# Binder design against a GyrI-like domain-containing protein from Pseudomonadota

Target sequence: MQPTLYLVNHIVTNNFNDPDILQKFNRLWQESSHLFAGGNAVYGVYHNYRSDYKGDYTCSTATETVQEKADVLTPPETDYRIFPCTRETVPQTWQQIWQLEENGGLSRAYQADYEKYCADGSVEIHIGLKAQ

Starting binder: MSELKRIVIDFLAEELEKAGFPPEIAEKLREFMEARDFDPDSPFEVFDLVLEFMLEMREDEEYREDLELLIYYSPNYIWSLANRAKKKVKEARQ

Predicted structure:
């Protein structure tokens, strides 16, 4: 069962040719930093993929807590592979994900993927999988 | 140092300056990567080295606070740099 997510802020970018990608991610998380004070999980959600890994995507910050007038997203009910990590190892975990995808070890659906930042300091990266 | 390795390093240093990092940081990146072997055709090896560099710069008291946020949310930026560096290498081989 996927969580119901209330979207707080967002950016649109890609990992190949956006010269502003660094500033966009910095702004996204700086403007969303207050979400970490609430004692609930905070999410970074990757969605609206225009294609596979090469195209534009939206990254949204989100919570499970009802936000008045917020857009709502429930990640699709596909299978997910969960990559446990920490805040410090999120980048290495994404490298592992991209390596697995490149070598055929991970078949991604490119519908919605998310980082779950838990209140206890743990992180989970949930990657949507193609149907077998 | 190979020509392809130099192309990667020059591209990355220039991109850090464009992103607003001080020129001193770009020079430190050059020195860091010049001292190491890596496959210029591998965006994974480039990603790993740039990430390692960023983590070392985070330990520098002058830049630590500015870089901590970047480390948590920079994998897409570093991946973008690695992919674009590979494109530069591919173009140089043509």
């Amino acid at each position: 069962m996927q969580p119901t997510l209330y979207l707080v802020n967002h950016i649109v970018t890609n990992n190949f040719n956006d010269p502003d990608i660094l500033q966009k991610f910095n702004r996204l998380w700086q403007e969303s930093s207050h979400l970490f004070a609430g004692g609930n999980a905070v999410y970074g959600v990757y969605h609206n993929y225009r294609s596979d890994y090469k195209g534009d995507y939206t990254c949204s910050t989100a919570t499970e807590t009802v936000q008045e007038k917020a857009d709502v997203l429930t990640p699709p009910e596909t299978d997910y592979r969960i990559f446990p990590c920490t805040r410090e190892t999120v980048p290495q975990t994404w490298q592992q994900i991209w390596q697995l995808e490149e070598n055929g070890g991970l078949s991604r659906a490119y519908q919605a993927d998310y980082e779950k930042y838990c209140a206890d300091g743990s992180v989970e990266i949930h990657i949507g999988l193609k149907a077998q | 140092m190979s020509e392809l390795k130099r192309i990667v390093i020059d591209f990355l240093a220039e991109e850090l300056e464009k992103a607003g990092f001080p020129p001193e940081i770009a020079e430190k990146l050059r020195e860091f990567m010049e001292a190491r072997d890596f496959d210029p055709d591998s965006p994974f090896e480039v990603f790993d080295l740039v990430l390692e560099f960023m983590l070392e710069m985070r330990e520098d008291e002058e830049y630590r606070e500015d870089l901590e946020l970047l480390i948590y949310y920079s994998p897409n930026y570093i991946w973008s740099l690695a992919n674009r560096a590979k494109k530069k290498v591919k173009e140089a081989r043509q």

The structures and effects described here are computed predictions, and none has been verified by measurement.

Design 1 makes A19I+S80K in the starting binder, the current lead. A19, in helix 1, hydrogen-bonds through its backbone to target Q23, and S80, in helix 5, rests against target N15 and I21. Owing to A19I+S80K, the predicted complex weakens sharply. The binder no longer finds a reliable placement. Both replacements are larger, so crowding is plausible, but either could be responsible.

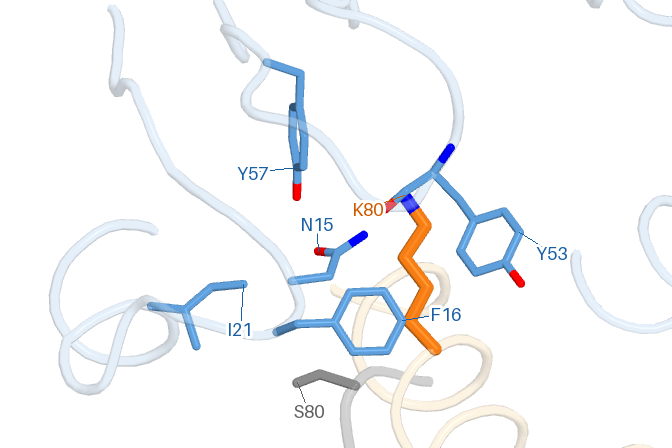
S80K beside target N15, F16, I21, Y53 and Y57, with the old side chain gray, the new one orange and target residues blue. The close-ups each come from a single predicted structure, whose polar contacts are dashed; the text counts only contacts that most of the models share.

Design 2 makes S80A alone, removing the hydroxyl from the serine beside target N15 and I21. S80A is expected to weaken binding. Alanine keeps N15 but loses I21, and binder N83 loses its hydrogen bond to the N15 backbone. This site seems to suit a small polar side chain.

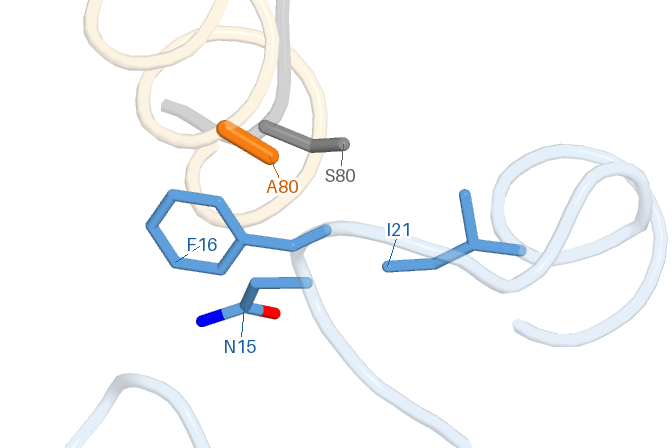
S80A with target N15, F16 and I21.

Design 3 makes F21W+L51I. Binder F21, in a loop, leans on target L22, while L51, in helix 3, covers target P91 and Q92. The predicted consequence of F21W+L51I for complex formation is a large loss. Tryptophan only grazes L22, and isoleucine keeps P91 but not Q92. Both remain hydrophobic, which suggests a problem of shape, though their effects cannot be separated.

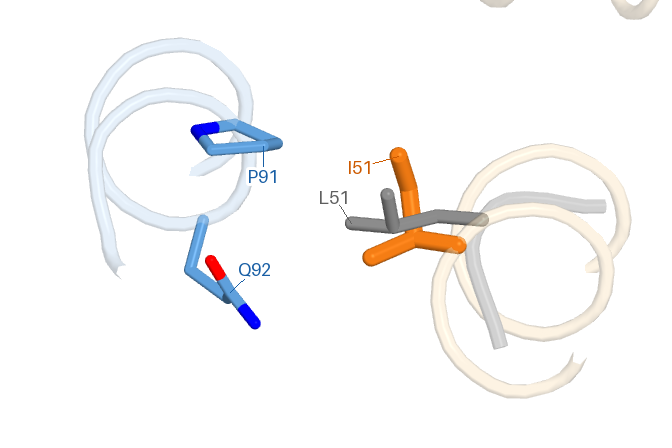
L51I with target P91 and Q92.

Design 4 makes L51M+N76I. L51 touches target P91 and Q92; N76, in helix 5, hydrogen-bonds to target N15, Y46 and Y57 and lies against F25. With L51M+N76I, the binder is predicted to hold the target much more loosely. Methionine also loses Q92, while isoleucine trades the hydrogen bonds for contact with target Y46, W94 and W98. Its branching close to the backbone may fit poorly here, but either mutation could account for the loss.

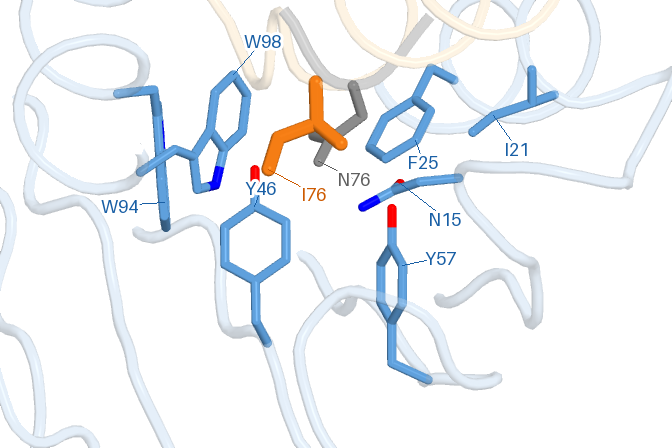
N76I with target N15, I21, F25, Y46, Y57, W94 and W98.

Design 5 makes R84K in helix 5, where arginine lies against target F16. For the R84K variant, predicted binding deteriorates greatly. Lysine merely brushes the target loop from F16 to P19, and the bond from binder N83 to target N15 disappears. Since the charge is unchanged, arginine's flat guanidinium group, well suited to an aromatic neighbor, is probably what matters.

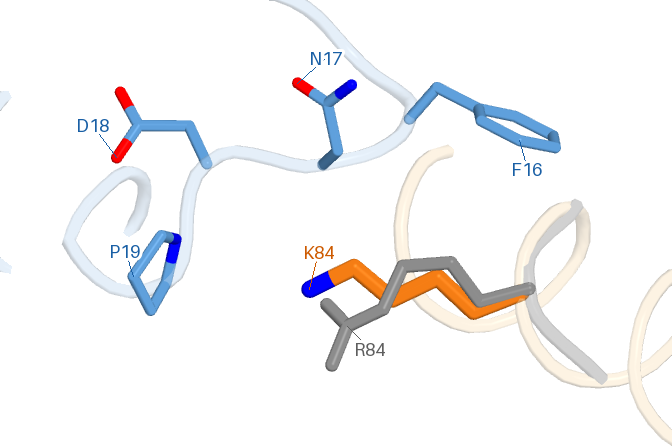
R84K with target F16, N17, D18 and P19.

Design 6 makes D48L in helix 3, where aspartate has only marginal contact with target Q95. Owing to D48L, the modelled complex weakens. Leucine makes fuller contact with Q95, but binder N83 again loses its hydrogen bond. The added contact does not explain the result; a nonpolar group may simply be a poor partner for the glutamine amide.

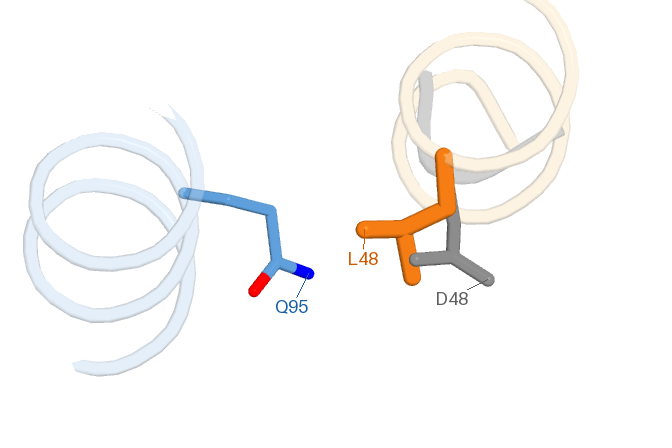
D48L with target Q95.

Design 7 makes F47Y in helix 3, where phenylalanine sits against target P91, Q95 and W98. F47Y is expected to improve binding. The ring stays against Q95 and W98, and tyrosine now hydrogen-bonds to the P91 backbone. The gain likely comes from adding a polar anchor while preserving the aromatic fit. This design becomes the current lead, and F47Y is carried forward.

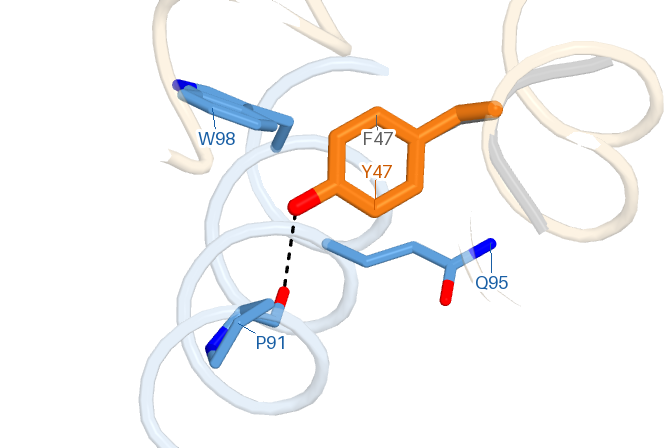
F47Y with target P91, Q95 and W98.

Design 8 makes I71F+N76L. I71, in helix 4, has no lasting target contact, whereas N76 bonds to target N15, Y46 and Y57. The computed effect of I71F+N76L on complex formation is a loss against the current lead. Phenylalanine reaches target E88 and P91, and leucine touches target F25, Y46 and W98 without hydrogen bonding. A purely aliphatic residue may suit this partly polar pocket poorly, although I71F could also be the cause.

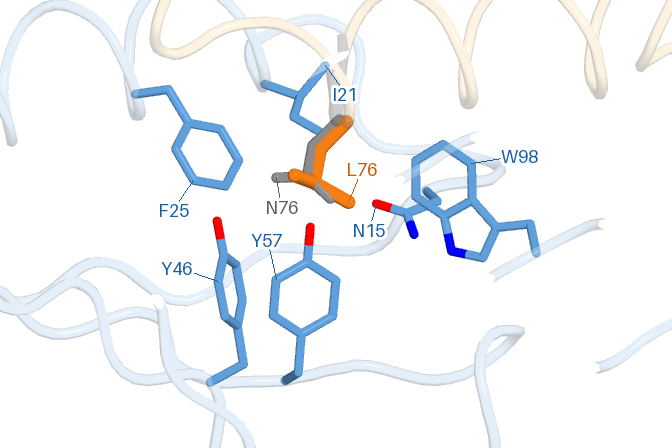
N76L with target N15, I21, F25, Y46, Y57 and W98.

Design 9 makes L69T in helix 4, where the current lead's leucine skims target N26 and Q30. With L69T, the binder is predicted to hold the target about as tightly as the lead does. Threonine keeps only a faint contact with N26, suggesting that leucine contributes little here. The mutation is not kept.

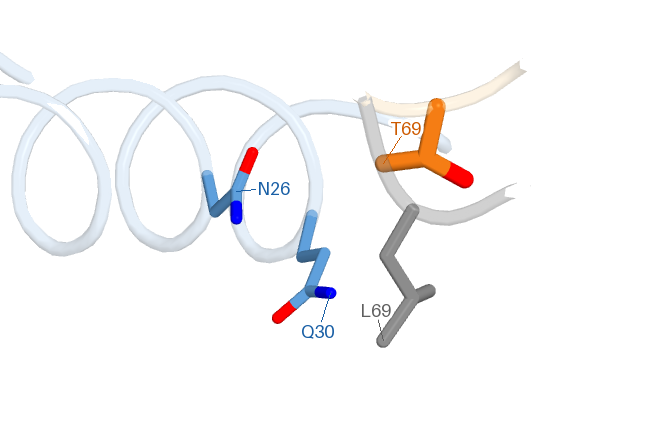
L69T with target N26 and Q30.

Design 10 makes N76Q alone, lengthening the amide that bonds to target N15, Y46 and Y57. For the N76Q variant, binding probably persists unchanged. Glutamine retains the bond to N15 and lies against target F25, Y46 and W98. Extra aromatic contact may offset the lost tyrosine bonds, which appear replaceable. The lead stands.

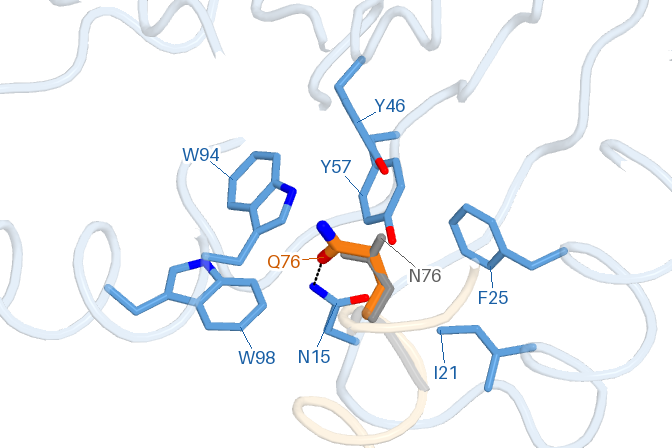
N76Q with target N15, I21, F25, Y46, Y57, W94 and W98.

Design 11 makes W79Y in helix 5, where tryptophan touches target N15 and W98. With W79Y, the predicted complex stays about as strong as before. Tyrosine preserves both contacts and adds target Y53, so either aromatic ring seems adequate. The lead retains W79.

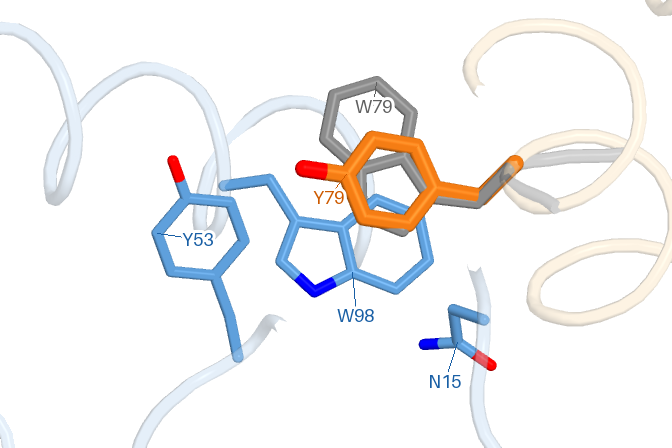
W79Y with target N15, Y53 and W98.

Design 12 makes K18T in helix 1, where lysine just reaches target Q23. K18T is expected to leave binding essentially as is. Threonine has no persistent target contact, which suggests that this side chain is peripheral. The mutation is not carried forward.

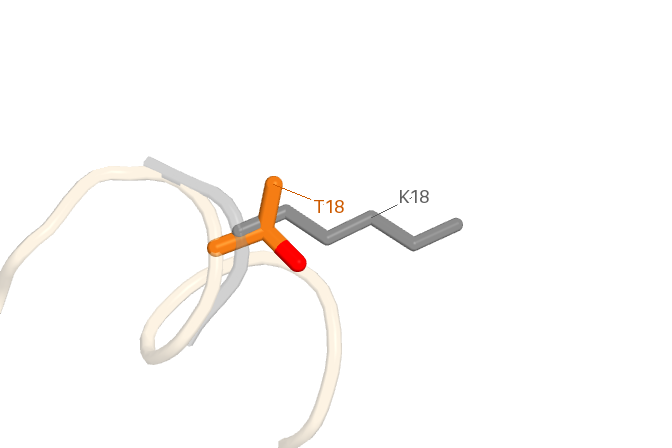
K18T, with no target residue near enough to be drawn.

Design 13 makes N76H+Y77K in helix 5. N76 bonds to target N15, Y46 and Y57, and Y77 rests on target L22. The predicted consequence of N76H+Y77K for complex formation is a gain. Histidine gives up those bonds and nestles among target F25, Y46, W94 and W98, while lysine lies along target L22 and F25. Binder D48 and the K18 backbone gain hydrogen bonds to target Q95 and Q23, respectively. The N83 bond is lost here too, so it appears dispensable. A flat, polar ring may suit the aromatic pocket better than isoleucine or leucine, but neither mutation can be credited alone. Both join F47Y in the current lead.

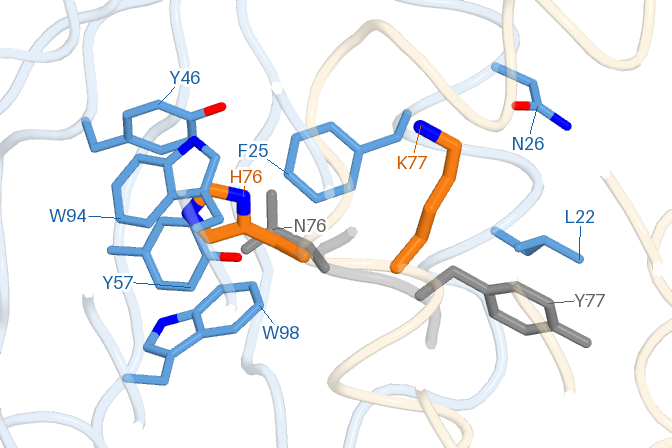
N76H+Y77K with target L22, F25, N26, Y46, Y57, W94 and W98.

Design 14 makes S74L in the loop before helix 5, where serine touches target F25 and hydrogen-bonds to target W29 and Y46. With S74L, the binder is predicted to hold the target far more loosely than the current lead does. Leucine contacts target P91 instead, and its neighbors shift: binder Y72 leaves target E88 and P91, and binder Y73 leaves target F36. Added bulk and the missing hydroxyl probably unseat the loop.

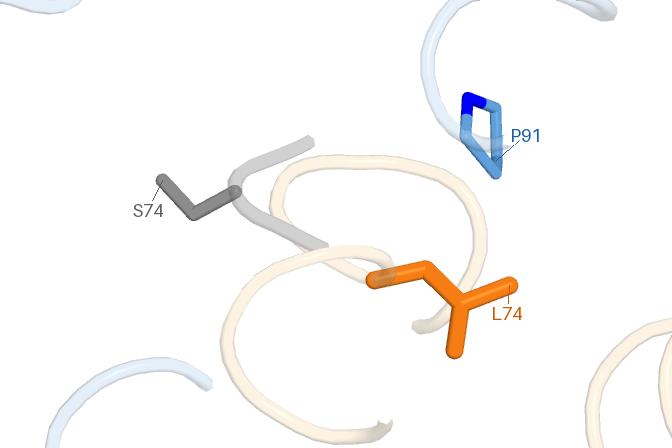
S74L with target P91, the old binder superimposed on the new pose.

Design 15 makes K87R in binder helix 5, where lysine lightly touches target F16. For the K87R variant, binding probably remains about the same. Arginine adds a hydrogen bond to the F16 backbone, but at the edge of the interface such a bond may be worth little more than one to water. The lead keeps K87.

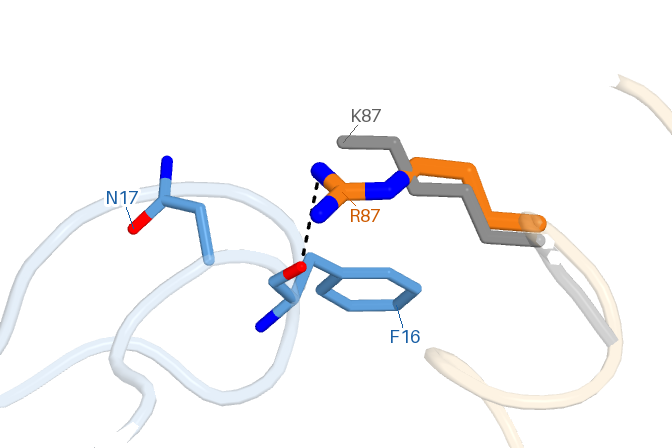
K87R with target F16 and N17.

Design 16 makes L70N in helix 4, where leucine now only grazes target L22 and N26. With L70N, the modelled complex holds much as before. The new asparagine and binder K77 both hydrogen-bond to N26, while binder L69 loses contact with target W29. These changes may cancel, and the mutation is not kept.

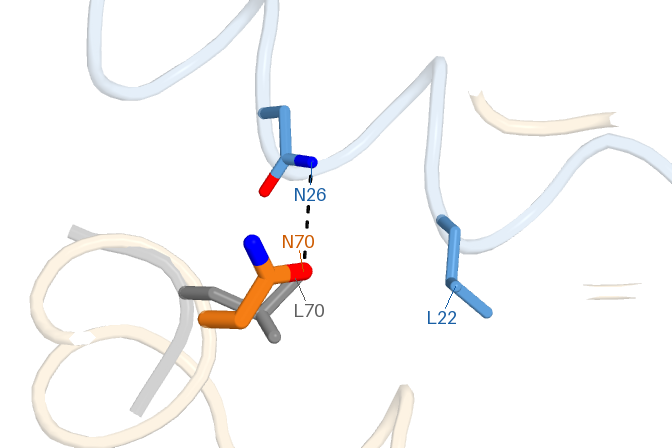
L70N with target L22 and N26.

Design 17 makes P75F at the start of helix 5, where proline fits against target V90, P91 and W94. P75F is expected to weaken binding severely. No dependable bound arrangement emerges. Phenylalanine is probably too large for the site, and it also removes proline's restraint on the backbone.

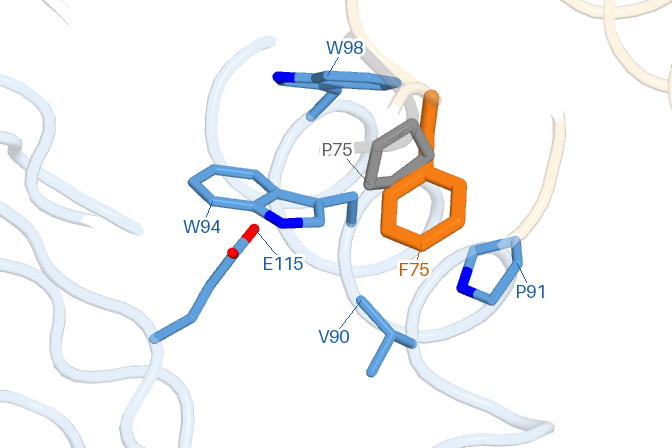
P75F with target V90, P91, W94, W98 and E115.

The best binder overall is design 13, carrying F47Y+N76H+Y77K. Its interface is modelled with confidence, and it is predicted to bind far better than the starting binder.

Final binder: MSELKRIVIDFLAEELEKAGFPPEIAEKLREFMEARDFDPDSPFEVYDLVLEFMLEMREDEEYREDLELLIYYSPHKIWSLANRAKKKVKEARQ

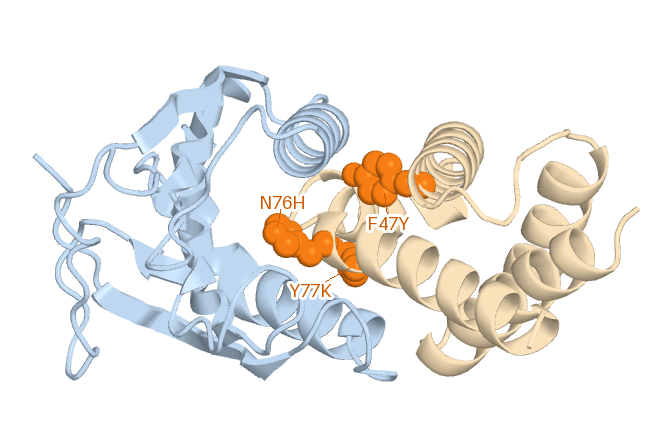
The final complex, with the target pale blue, the binder pale orange and side chains that differ from the start shown as orange spheres.

The predictions favor a close fit between binder positions 74 to 77 and the target's aromatic surface of F25, W29, Y46, W94 and W98. That means a small hydrogen-bonding serine at 74, a compact proline at 75, and histidine at 76 paired with lysine at 77. Alongside them, binder Y72 and Y73 cover the region around target R87, which forms a salt bridge with binder E68.

On helix 3, the predictions favor tyrosine at 47 to reach the target P91 backbone, a polar aspartate at 48 facing target Q95 and, less certainly, leucine at 51. Farther along helix 5, they favor an aromatic ring at 79, serine at 80 and arginine at 84 against target F16. Binder positions 18, 69, 70 and 87 tolerate the changes tried without predicted benefit. They argue against bulk at 74 or 75, alanine at 80, leucine at 48 and lysine at 84. Aliphatic residues at 76 and lysine at 80 also look unfavorable, though these appear only alongside other mutations.